Researcher: A histidine sits on a helix of our target, a Rap1a immunity protein domain-containing protein from Rhodovastum atsumiense, facing a nanobody. Both chains are numbered sequentially.

The target: MRRLILSAGVLAAALTGAAQAALTPDTFQIRTAGDLVSLCAPSTSDPNAVAAVHMCQGFLVGAYTVLKTDQEANPRLRLFCTPEPPPSRNDAIAAFITWVNADPSRAALPPVDGVVGYLHQAYPCPVQSSAQTRRK

The starting nanobody: QVQLVESGGGLVQPGGSLRLSCAASGFKIKVSLMSWVRQAPGEGFEWVSSIFLEGKTYDGDSAKGRFTTSRDDAKNTLYLQMSNLQPEDTGVYYCATRSFTIFGLKFTSWGQGTQVTVSS

Modelled complex:
Amino acid sequence: MRRLILSAGVLAAALTGAAQAALTPDTFQIRTAGDLVSLCAPSTSDPNAVAAVHMCQGFLVGAYTVLKTDQEANPRLRLFCTPEPPPSRNDAIAAFITWVNADPSRAALPPVDGVVGYLHQAYPCPVQSSAQTRRK
Amino acid sequence: QVQLVESGGGLVQPGGSLRLSCAASGFKIKVSLMSWVRQAPGEGFEWVSSIFLEGKTYDGDSAKGRFTTSRDDAKNTLYLQMSNLQPEDTGVYYCATRSFTIFGLKFTSWGQGTQVTVSS
Repeated sequence: MRRLILSAGVLAAALTGAAQAALTPDTFQIRTAGDLVSLCAPSTSDPNAVAAVHMCQGFLVGAYTVLKTDQEANPRLRLFCTPEPPPSRNDAIAAFITWVNADPSRAALPPVDGVVGYLHQAYPCPVQSSAQTRRK
Repeated sequence: QVQLVESGGGLVQPGGSLRLSCAASGFKIKVSLMSWVRQAPGEGFEWVSSIFLEGKTYDGDSAKGRFTTSRDDAKNTLYLQMSNLQPEDTGVYYCATRSFTIFGLKFTSWGQGTQVTVSS
């Protein structure tokens, strides 16, 4: 007497964690915000992970320095207002990664445009801060 | 390939209104800093306005109180609604993208421009 048990095997829901792209020499060209994020959050088993994290942090420190200076040149187009004291570097980087990964069109941005987009959303300026100062 | 195509310019009387359009292709305007820039005859470029994430707008002195910048993300199209136009608003109006470089904020792509002429 044959019993056919057709309880379809529960296909285990894929417990695949987010697959991280392997680092390549091209990733270190940082052509996009997606490349930058790959450097900021590499697989810990990647042989280039330490180099990637240092490149990410150096890039972000340099980019932020230039962005702050540029924002002072046109107060009517001040895109972000970071608080004092600023957030920790690690918290800011983690939030930046999350922000870029939420939308493929963000990952396709030039890398510094990605940083500005994140800062604009995370640290909006008060309405009066850009309009009140006389110019000329 | 990034392309920006302006339209909607024309001749209008003082106090009149125009709506400019800029059709964008090759990128998503919803994540870009999009700008209107104008050039009067024999003059340099003047920043008119910008729009960024969540539709937040930034206006230059010439635009404040008279011009409204908007976009349609589904059509990938930027708009400039101009009202109470005056002869000094005459010029070529450009749609431009801005990108941040190690040398600062730079206009990286421009449309061909659309002529706005305000005269009686």

How do they meet?

Modeller: That histidine is H120. The binder's CDR2 lies against it and the neighbouring V116 and G117, while CDR3 reaches the target's L67, D70 and D113, and CDR1 its D103, S105 and L109. Every structure and binding outcome here is a computational prediction, not a measurement. Each candidate is compared with the template, the best design so far.

Researcher: What does G104->P do in the binder's CDR3?

Modeller: Predicted binding is about the same, so the template stays. Glycine grazes the target's D70, whereas proline makes no lasting contact. The pose shifts: binder R98 gains a salt bridge to D70 while K28 and V31 leave target S105, perhaps an even trade.

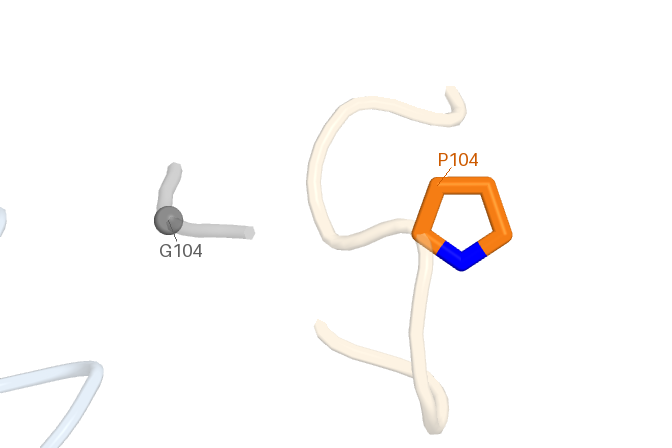
G104->P with the old binder overlaid on the new pose, old side chain gray and new orange; no target residue, blue elsewhere, is near enough to draw. Dashes in these pictures mark polar contacts in a single prediction; the discussion ignores those that don't recur across predictions.

Researcher: And I102->F, in the same loop?

Modeller: Computed binding hardly moves. Isoleucine has no stable partner, and the larger ring reaches the target's F59, G62 and A63, but that added contact earns no clear benefit.

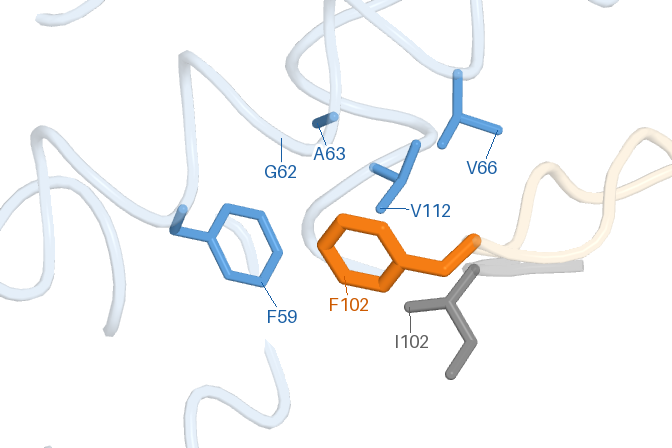
I102->F with target F59, G62 and A63.

Researcher: What about V31->T in CDR1?

Modeller: It is predicted to bind worse. Valine rests against the target's S105 and L109, which threonine only brushes. Binder K28, K30 and S99 also lose their contacts with target S105, D103 and D113, respectively. A hydroxyl in place of a methyl probably suits this spot poorly.

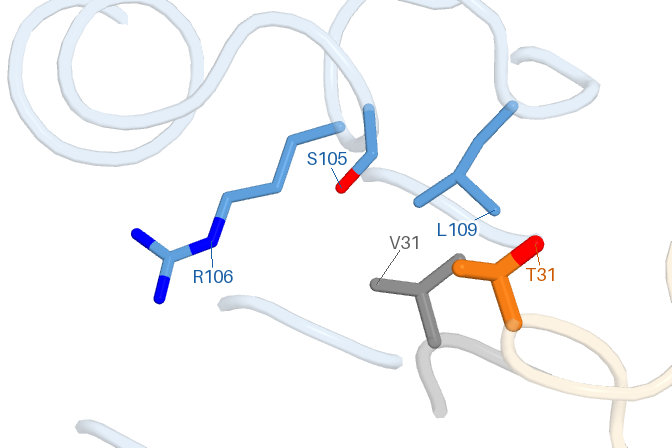
V31->T with target S105, R106 and L109.

Researcher: How does F52->L fare in CDR2?

Modeller: Computed binding goes down sharply. Phenylalanine spans the target's L79, V116, G117 and H120, and with leucine no reliable complex emerges. The broad, flat ring may be needed to cover that surface.

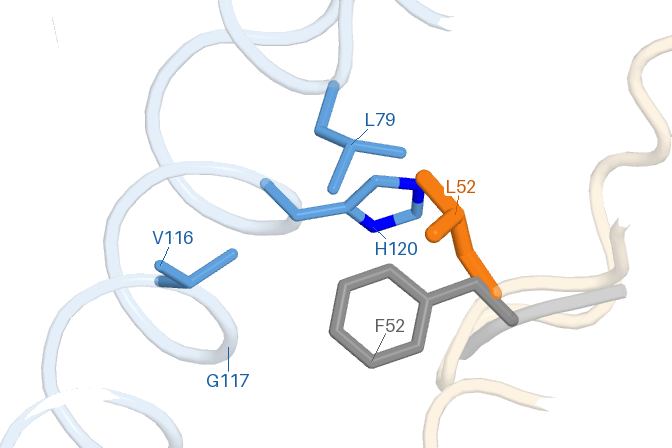
F52->L overlaid on the earlier pose, with target L79, V116, G117 and H120.

Researcher: What about K56->R, also in CDR2?

Modeller: This candidate is predicted to bind better and becomes the template. Arginine keeps lysine's contact with the target's H120 and adds a hydrogen bond to the C125 backbone, plausibly through its longer reach and extra donors.

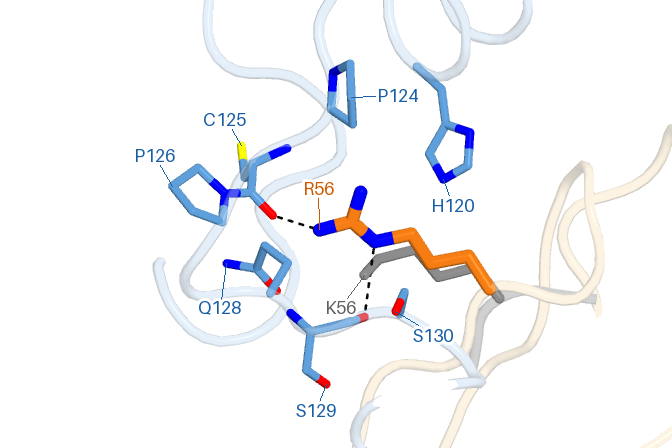
K56->R with target H120, P124 and C125.

Researcher: And L53->M nearby?

Modeller: Computed binding goes up, and the swap joins R56 in the template. Both side chains lie against the target's W99 and G117, but binder F52 now picks up target L79, a contact it also had at the start. Flexible methionine may let the loop settle more comfortably.

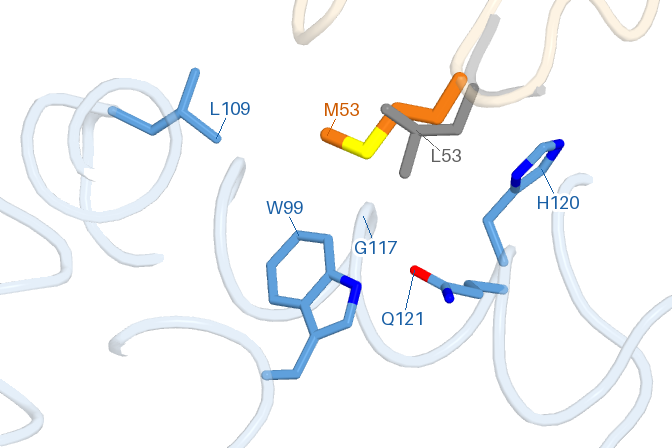
L53->M with target W99, G117 and H120.

Researcher: What happens with K28->T in CDR1?

Modeller: Predicted binding is essentially unchanged, so lysine stays. Either residue only skims the target's S105, suggesting that the charge matters little here.

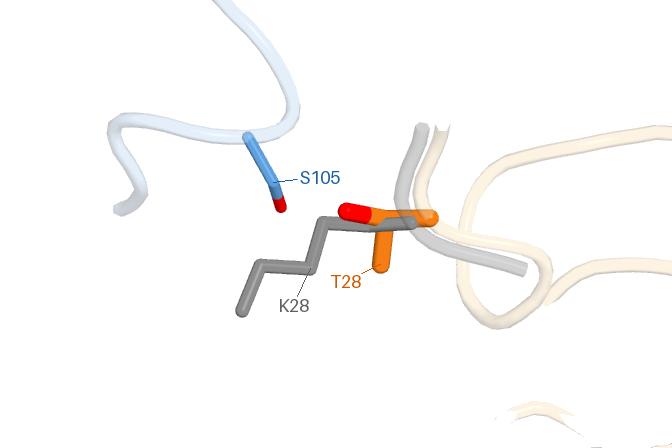
K28->T with target S105.

Researcher: And G55->D in CDR2?

Modeller: That is computed to be unfavorable. Neither residue holds a target contact, yet binder L33 loses the target's L79. The effect looks indirect, perhaps because glycine allows a backbone shape that aspartate strains.

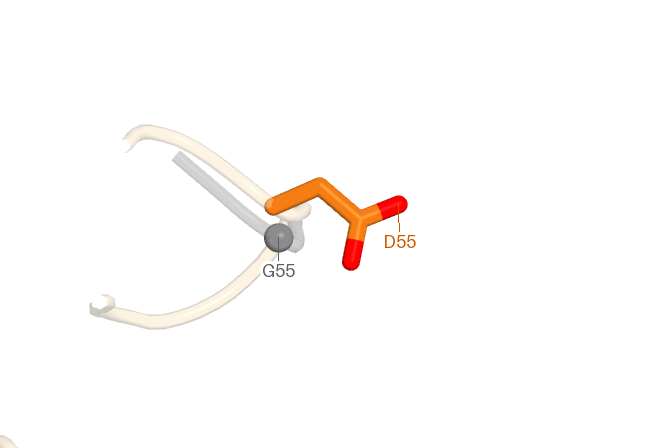
G55->D, with no target residue near enough to draw.

Researcher: How about M53->V?

Modeller: It is predicted to bind much worse. Methionine meets the target's W99 and G117, while valine leaves the binder's placement uncertain. Shorter than methionine or leucine, and branched beside the backbone, it probably cannot fill the same space.

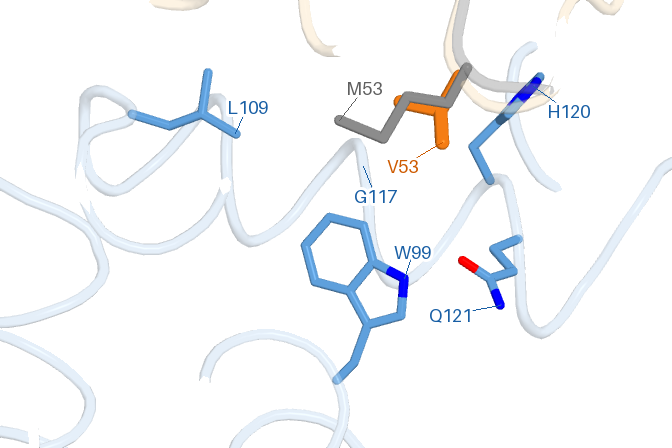
M53->V with target W99, L109 and G117.

Researcher: What does L33->S do in CDR1?

Modeller: Computed binding falls steeply. Leucine makes a hydrophobic contact with the target's L79, and the serine version has no dependable docked structure. A small polar group would likely leave that leucine poorly covered.

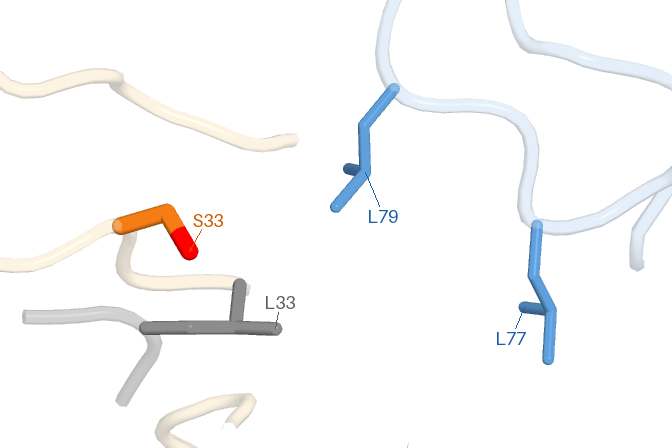
L33->S with target L77 and L79.

Researcher: And Y58->R in CDR2?

Modeller: The swap is computed to be strongly unfavorable, with no convincing pose. Tyrosine lies against the target's L77 and L79 and hydrogen-bonds to H120. Arginine presumably cannot do both jobs, and it would bring positive charge near the target's R76 and R78.

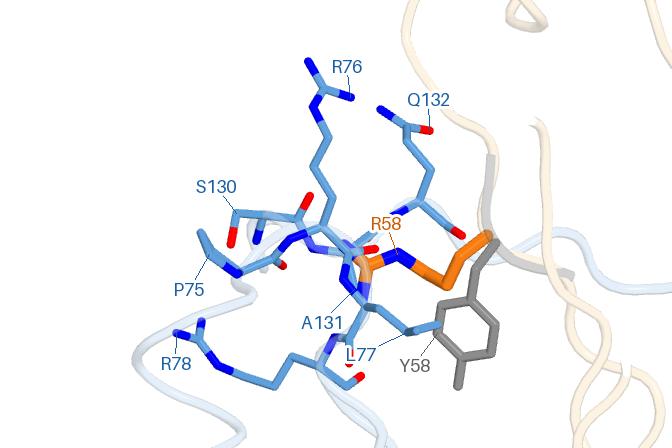
Y58->R overlaid on the earlier pose, with target R76, L77 and R78.

Researcher: What about E54->T in that loop?

Modeller: This candidate is predicted to bind far worse. Glutamate leans on the target's Q121, and with threonine the complex cannot be placed with confidence. Lost length or charge could matter, though that contact alone hardly explains so large a drop.

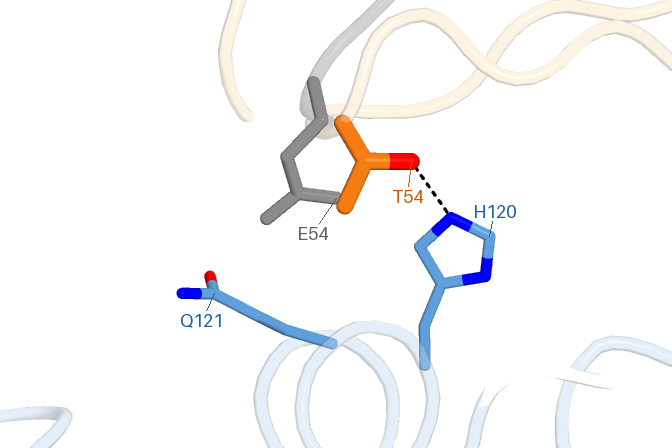
E54->T with target H120 and Q121.

Researcher: And T57->V?

Modeller: Computed binding stays about level, and the template is kept. This CDR2 threonine touches R134 near the target's C-terminus and valine does not, so that contact seems dispensable.

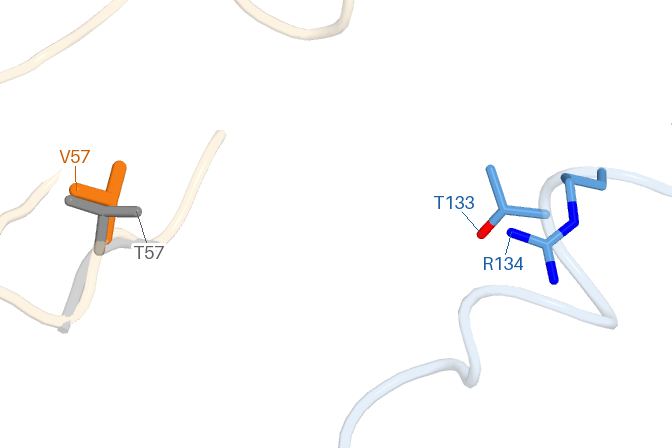
T57->V with target T133 and R134.

Researcher: What comes of S99->R in CDR3?

Modeller: Computed binding goes down. Serine hydrogen-bonds to the target's D113, but arginine lies against P110 instead of forming a salt bridge. Binder F100 gains packing with D113 while L33 loses target L79, so the extra bulk may disturb the fit.

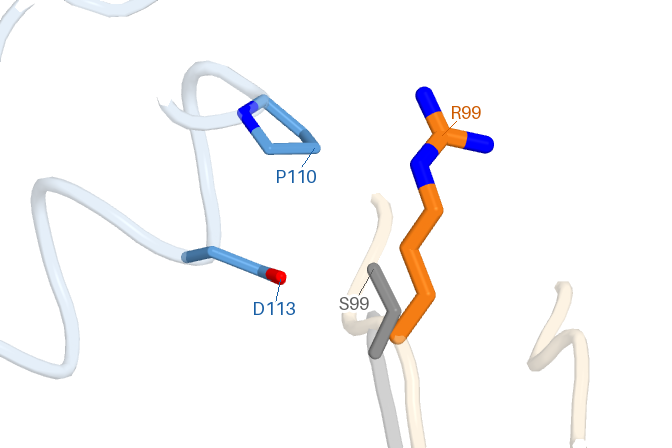
S99->R with target P110 and D113.

Researcher: How does F52->M do?

Modeller: It is predicted to bind much worse, and no trustworthy arrangement replaces the ring's contacts with the target's L79, V116, G117 and H120. Together with the leucine result, this suggests that hydrophobicity without the aromatic shape is insufficient.

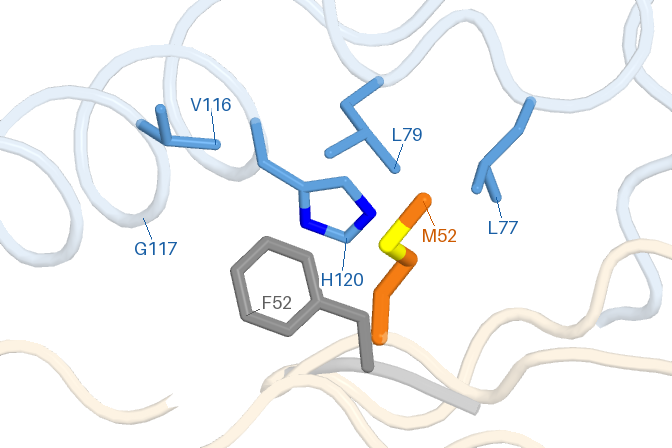
F52->M overlaid on the earlier pose, with target L79, V116, G117 and H120.

Researcher: What about L105->S and K106->G together, in the binder's CDR3?

Modeller: The pair is computed to be favorable, and both enter the template. Leucine only grazes the target's D70 and L77, whereas serine hydrogen-bonds to D70 through both backbone and side chain. Position 106 has no steady partner before or after. Binder R98, F100 and I102 gain target L77, L79 and F59, respectively, while S99 loses its bond to D113. Serine may suit the aspartate and glycine may free the loop, but neither can be credited alone.

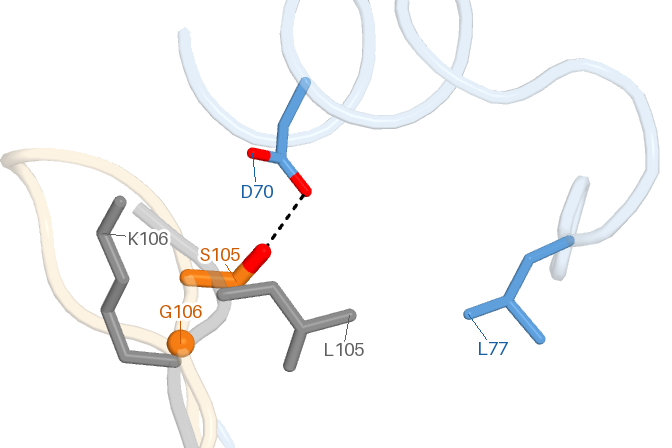
L105->S and K106->G with target D70 and L77.

Researcher: And R56->L in CDR2?

Modeller: That is predicted to bind worse. Leucine still touches the target's H120, but binder E54 loses its hydrogen bond to H120 and its contact with Q121. A long, positive side chain may help hold that glutamate in position.

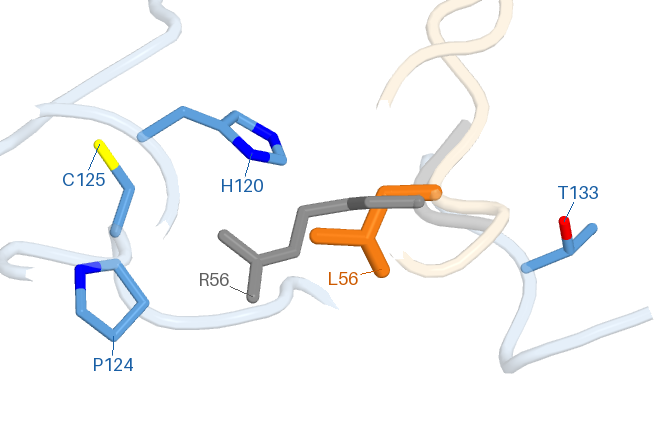
R56->L with target H120, P124 and C125.

Researcher: What does M53->L do in this template?

Modeller: Predicted binding is about equal, so methionine stays. Both touch the target's W99 and G117. Binder D59 gains a backbone hydrogen bond to target R76, while E54 loses H120 and Q121. Methionine's earlier advantage may therefore depend on the rest of the binder.

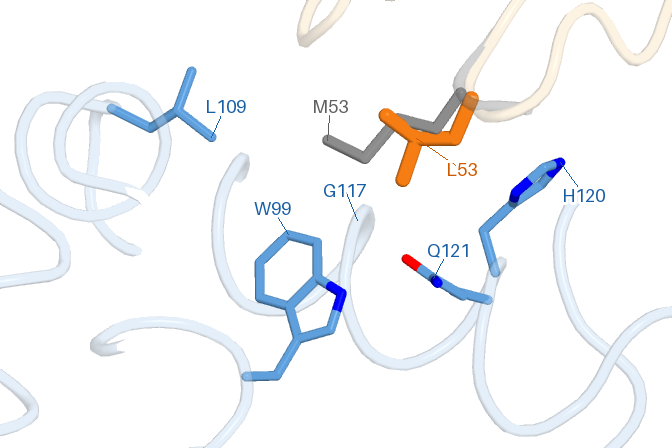
M53->L with target W99, G117, H120 and Q121.

Researcher: Which design comes out best overall?

Modeller: The one carrying L53->M, K56->R, L105->S and K106->G. It is predicted to bind far better than the start, with a confidently modelled interface.

Its sequence: QVQLVESGGGLVQPGGSLRLSCAASGFKIKVSLMSWVRQAPGEGFEWVSSIFMEGRTYDGDSAKGRFTTSRDDAKNTLYLQMSNLQPEDTGVYYCATRSFTIFGSGFTSWGQGTQVTVSS

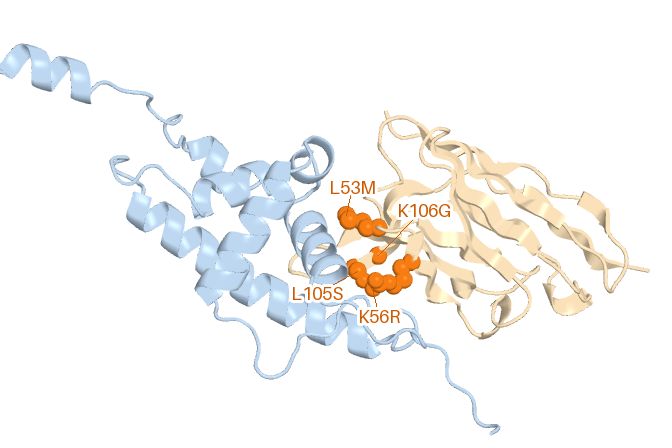
The final complex, target pale blue and binder pale orange, with side chains that differ from the start as orange spheres.

Researcher: So what does this target want from a binder?

Modeller: The predictions favor hydrophobic cover over the target's L77, L79, V116 and G117, supplied by binder L33 and the aromatic F52 and Y58, with Y58 also bonding to H120. Binder position 53 suits methionine or leucine against target W99, and position 31 suits valine against L109. Around the target's H120 and Q121, they favor glutamate at binder position 54 and arginine at 56, with glycine between. In CDR3, they favor a small residue at 99, and serine at 105 facing target D70, together with glycine at 106.

Binder F100 against target L67, V112 and V116, W47 against R76 and L77, and the salt bridges from K30 to D103 and D61 to R76 also feature in the modelled interface, though no swap tests them directly.

The predictions argue against removing the rings at binder positions 52 and 58, shortening 53 or 54, making 31 or 33 polar, and putting aspartate at 55, leucine at 56 or arginine at 99. The swaps at 28, 57, 102 and 104 make little computed difference.